# Mutations in a minibinder against glycine cleavage system H protein

The target was glycine cleavage system H protein from *Hydrogenovibrio crunogenus*.

Target sequence: MSVLPSHLKYADSHEWVYLDEEGHAVVGITDFAQESLGDLMDVHLPEVGADIDQGEEIMSLESVKAASDIFSPLSGEVVAVNTELEDEPERVNDEPYDGGWLFKLAPHDLSEMDDLLSDVDYQGLIDQS

Starting binder sequence: GPPPGSPAWRREKNIRTYRRILRQLNAAIEEAIREGAPLATVQRLVRLRAKIQRKLARALAAQ

All structures and changes in binding were predicted by a model, and none was measured.

## Lys13 to Gln and Asn14 to Arg

In the binder's first helix, Lys13 formed a salt bridge with target Asp94, and Asn14 hydrogen-bonded to target Glu88. With Gln13 and Arg14, predicted binding was weaker. The model could not place this mutant reliably, and the effects of the two mutations could not be separated.

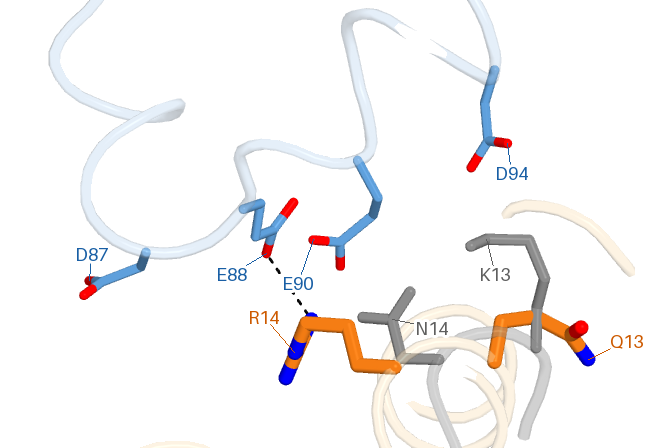
Lys13 to Gln and Asn14 to Arg, with old side chains gray, new ones orange, and target Asp87, Glu88, Glu90 and Asp94 blue. These views use one predicted model apiece and draw its polar contacts as dashes; the text counts only contacts that most of the models share.

## Asn14 to Gln and Ile52 to Val

Asn14, the partner of target Glu88, was lengthened to Gln, while second-helix Ile52, resting against target Met41, was shortened to Val. Predicted binding was about the same, and the starting design remained the running best. Both new residues kept those contacts, consistent with conservative substitutions.

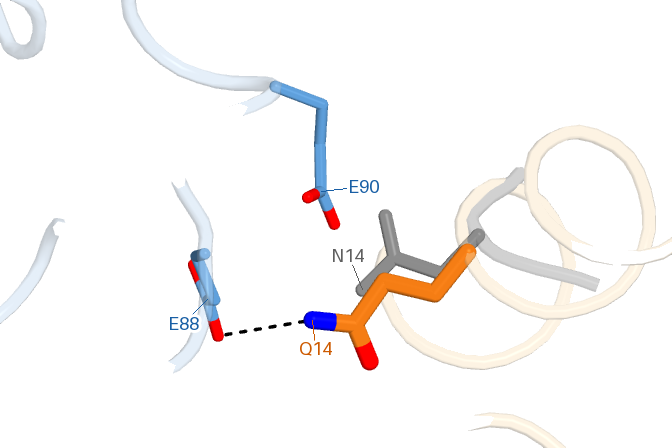
Asn14 to Gln beside target Glu88 and Glu90.

## Thr17 to Ile

First-helix Thr17, which only grazed target Glu90, became Ile. The mutant was less likely to bind, by the model. Its placement was uncertain, leaving no contacts to explain the loss.

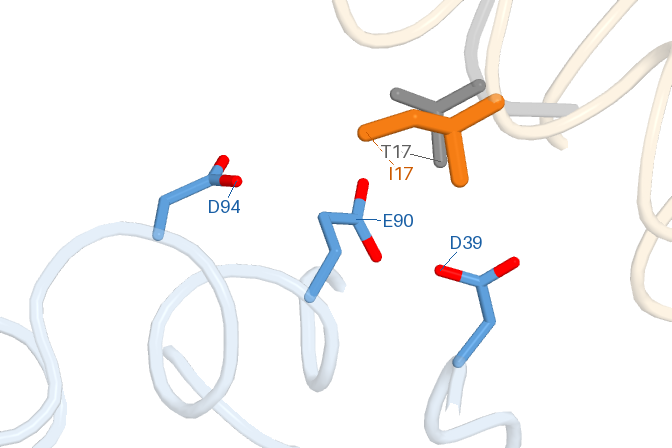
Thr17 to Ile with target Asp39, Glu90 and Asp94.

## Ile52 to Leu

Ile52, against target Met41, was exchanged for its isomer Leu. Predicted binding was stronger, and this mutant became the running best. Leu52 still met Met41, although binder Leu25 no longer did. Branching farther from the backbone may have fitted the methionine better in this setting.

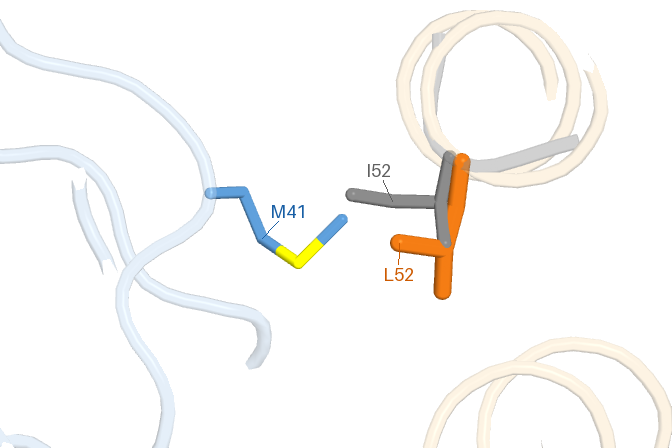
Ile52 to Leu beside target Met41.

## Tyr18 to Asn

First-helix Tyr18 lay against target Glu90 and hydrogen-bonded to it. Replacing it with Asn brought a predicted loss. Asn18 made no stable contact, probably being too short to reach, and binder Asn14 lost its hydrogen bond to target Glu88.

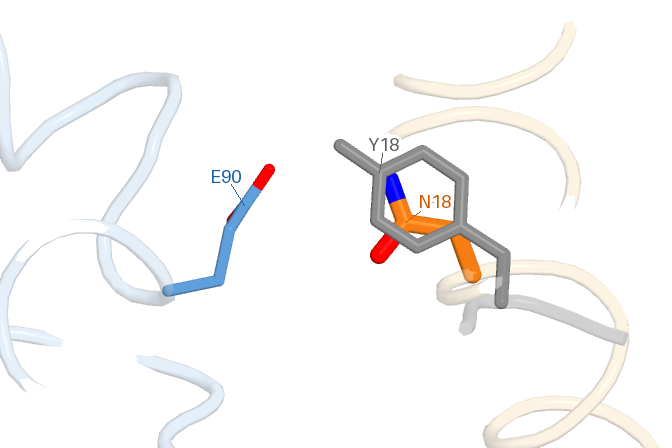
Tyr18 to Asn near target Glu90.

## Arg10 to Thr and Arg47 to Gln

First-helix Arg10 sat near the like charge of target Arg91, and second-helix Arg47 formed a salt bridge with target Glu62. With Thr10 and Gln47, predicted binding was much weaker. No dependable complex emerged. Removing two positive charges may have reduced attraction to this acidic site.

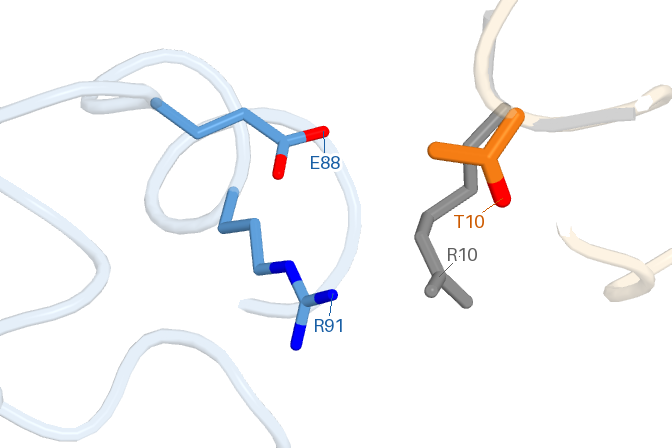
Arg10 to Thr near target Glu88 and Arg91, with the mutant superimposed on the earlier design's pose.

## Tyr18 to Asn and Arg44 to Lys

Tyr18, the partner of target Glu90, again became Asn. Lys also replaced second-helix Arg44, which paired with target Glu62 and hydrogen-bonded to the backbone of target Ser63 and Val64. The predicted loss was large, and the binder's position was unresolved. Asn18 alone had cost less, suggesting that lysine, despite its charge, could not reproduce arginine's spread of hydrogen bonds.

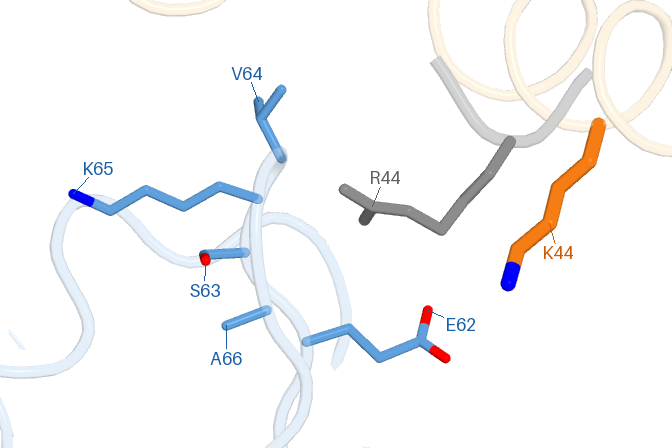
Arg44 to Lys beside the target stretch from Glu62 to Ala66.

## Arg20 to Ala and Leu25 to Ile

In the first helix, Arg20 formed a salt bridge with target Asp39, and Leu25 touched target Val64. The mutant carrying Ala20 and Ile25 was less likely to bind, by the model. Ile25 reached both Met41 and Val64 of the target, but Ala20 had no steady partner. The lost salt bridge may have outweighed the added packing.

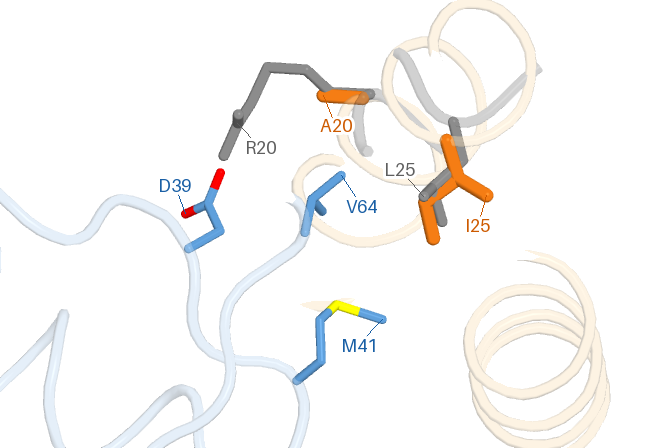
Arg20 to Ala and Leu25 to Ile with target Asp39, Met41 and Val64.

## Asn14 to Arg

Asn14, which hydrogen-bonded to target Glu88 and lay against target Glu90, was changed to Arg on its own. Predicted binding weakened. Arg14 only brushed these glutamates, so the hydrogen bond was apparently given up without a salt bridge in return.

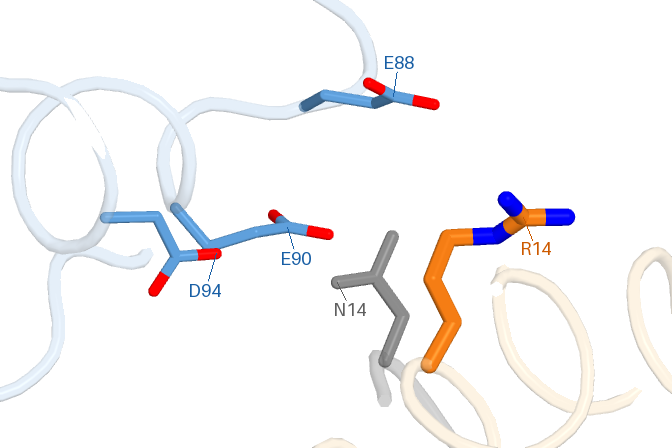
Asn14 to Arg with target Glu88, Glu90 and Asp94.

## Arg10 to Gln and Lys13 to Gln

Glutamine replaced both Arg10, near target Arg91, and Lys13, which paired with target Asp94. The result was a predicted loss. Neither glutamine held a contact, and the hydrogen bond from binder Asn14 to target Glu88 disappeared. Any relief from repulsion near Arg91 seemed too small to compensate.

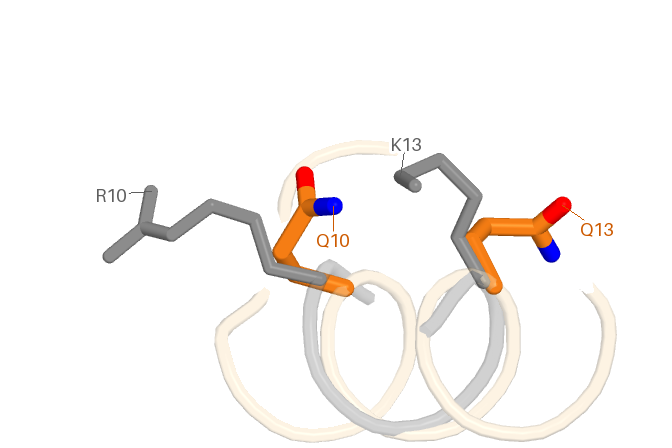
Arg10 to Gln and Lys13 to Gln, with the old binder superimposed on the new pose and no target residue close enough to show.

## Thr17 to Met and Tyr18 to His

Thr17, which had no stable contact, became Met, and Tyr18, bonded to target Glu90, became His. By the model, this mutant was less likely to bind. It could not be positioned with confidence. Losing the tyrosine's reach may have contributed, as with Asn18, but the effect of Met17 was not isolated.

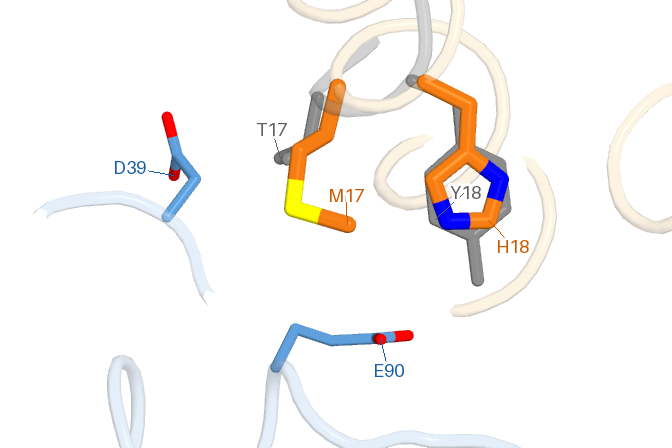
Thr17 to Met and Tyr18 to His with target Asp39 and Glu90.

## Asn14 to Arg and Ile21 to Trp

Asn14, in contact with target Glu88 and Glu90, became Arg, while first-helix Ile21, against target Asp39 and Met41, became Trp. Predicted binding was much stronger, and both mutations entered the running best.

The binder shifted, and Trp21 spread across target Leu40, Met41, Pro89 and Glu90. Arg14 lay along target Glu88, formed a salt bridge with Glu90 and hydrogen-bonded to the Asp87 backbone. Binder Tyr18 left Glu90 for that same backbone, binder Gln24 engaged Asp39 and Met41, and binder Lys13 lost its salt bridge. Because Arg14 alone had been unfavorable, the gain depended on Trp21, whose broad ring probably added packing and brought the arginine into a useful position.

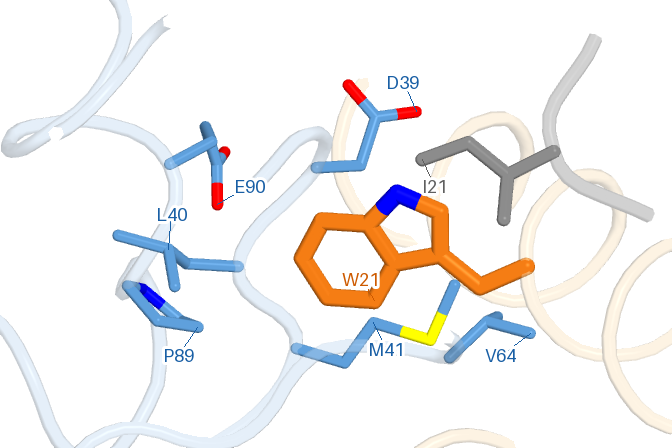
Ile21 to Trp among target Asp39, Leu40, Met41, Val64, Pro89 and Glu90.

## Arg14 to Leu and Leu25 to Lys

Leu replaced Arg14, which engaged target Asp87, Glu88 and Glu90, and Lys replaced Leu25, now against target Met41. A large predicted loss followed, with no trustworthy arrangement of the complex. Either mismatch could have contributed: a nonpolar group facing carboxylates, or a charge facing methionine.

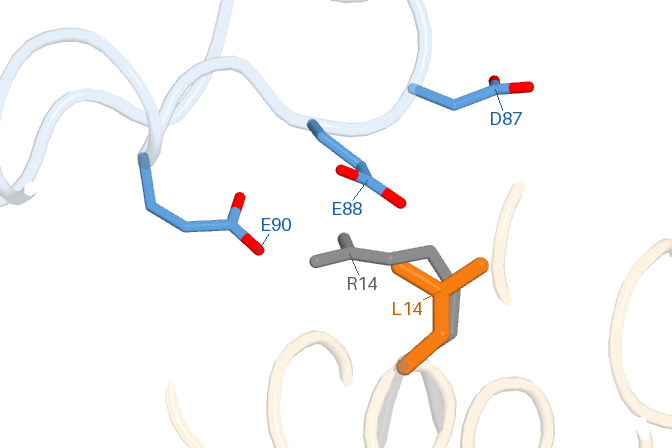
Arg14 to Leu near target Asp87, Glu88 and Glu90, with the mutant overlaid on the earlier design's pose.

## Arg14 to Asp and Arg20 to Gln

Arg14 and Arg20 formed salt bridges with target Glu90 and Asp39, respectively. With Asp14 and Gln20, the design was far less likely to bind, by the model. Asp14 put a negative charge near target Glu88 and Glu90, and Gln20 scarcely reached Asp39. Repulsion probably compounded the loss of the salt bridges.

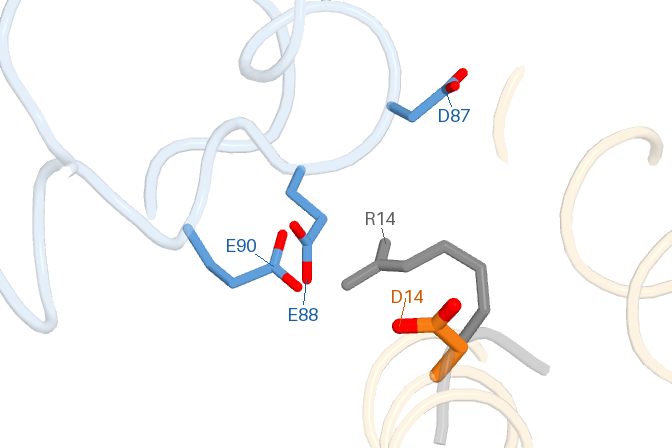
Arg14 to Asp with target Asp87, Glu88 and Glu90.

## Arg44 to Pro

Arg44 paired with target Glu62, rested on Ala66 and bonded to the backbone of Ser63 and Val64. Its mutation to Pro made predicted binding much weaker. The model found no convincing placement. Proline could supply neither the charge nor the hydrogen bonds, and may also have distorted the second helix.

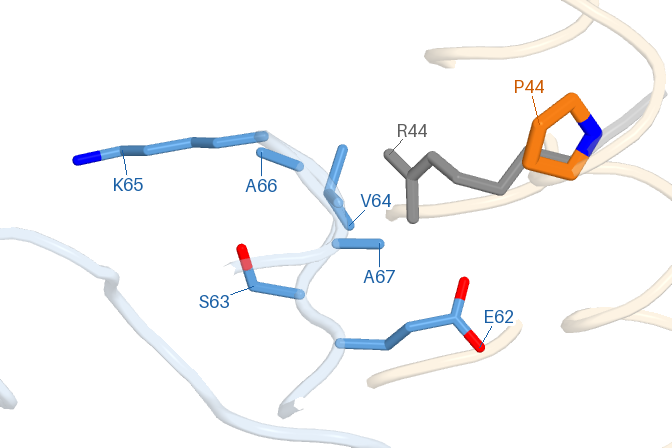
Arg44 to Pro beside the target stretch from Glu62 to Ala67, with the mutant overlaid on the earlier design's pose.

## Thr17 to Ile and Leu52 to Ile

Thr17, marginally in contact with target Glu90, became Ile, and Leu52, against target Met41, reverted to Ile. This gave a predicted gain and a new running best. Ile17 settled against Glu90, whereas Ile52 only skimmed Met41. Binder Leu25 gained contact with target Val64, and binder Tyr18 lost its bond to target Asp87.

Neither mutation could be credited alone. In the starting background, Ile had been disfavored relative to both Thr17 and Leu52, so the shift accompanying Arg14 and Trp21 may have changed what fitted.

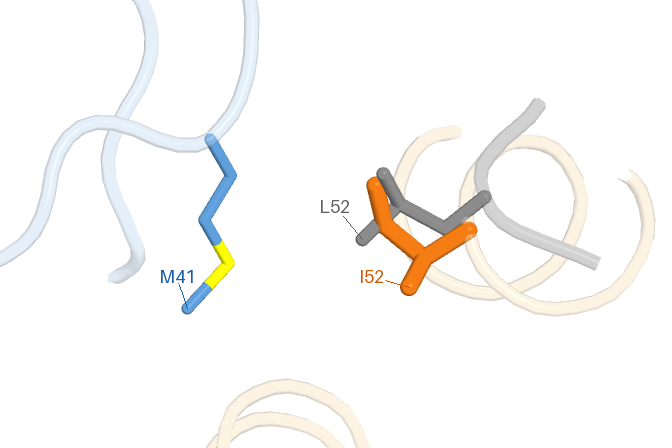
Leu52 to Ile beside target Met41.

## The resulting design and the target's preferences

The best design overall carried Asn14 to Arg, Thr17 to Ile and Ile21 to Trp, and its predicted binding was much stronger than at the start, with a confidently modelled interface.

Final binder sequence: GPPPGSPAWRREKRIRIYRRWLRQLNAAIEEAIREGAPLATVQRLVRLRAKIQRKLARALAAQ

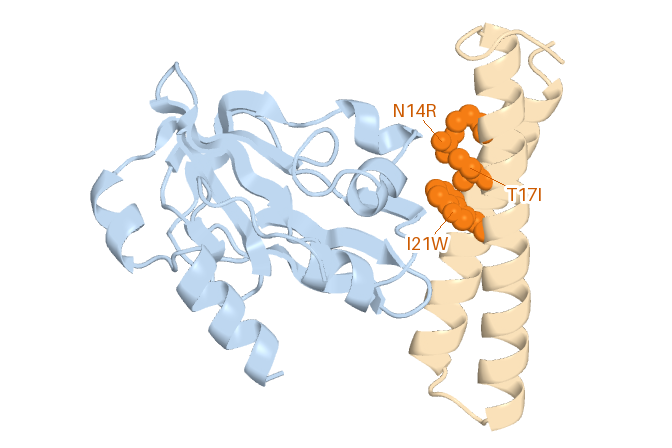
The final complex, with the target pale blue, the binder pale orange and side chains that differ from the start as orange spheres.

The predictions favored a nonpolar center ringed by positive charge. At the center, a large aromatic residue at binder position 21 covered target Met41, Pro89 and Glu90. Binder Leu25, Leu45 and Leu48 covered the patch formed by target Met41 and Val64, and binder Ile17 lay against Glu90. Binder Gln24 added a hydrogen bond to target Asp39. Positions 24, 45 and 48 were never varied, so their roles rested on contacts alone.

Around the center, the model favored long basic side chains: binder Arg14 for target Glu90, Arg20 for Asp39, and Arg44 for Glu62 and the adjoining backbone. The unvaried binder Lys51 and Lys55 reached target Asp42 and the Glu86 backbone, respectively.

The predictions argued against removing positive charges, placing an acid at position 14, or replacing Arg44, even with Lys. Preferences at positions 14, 17 and 52 depended on the rest of the binder, so a residue disfavored in one pose could be worth retesting in another.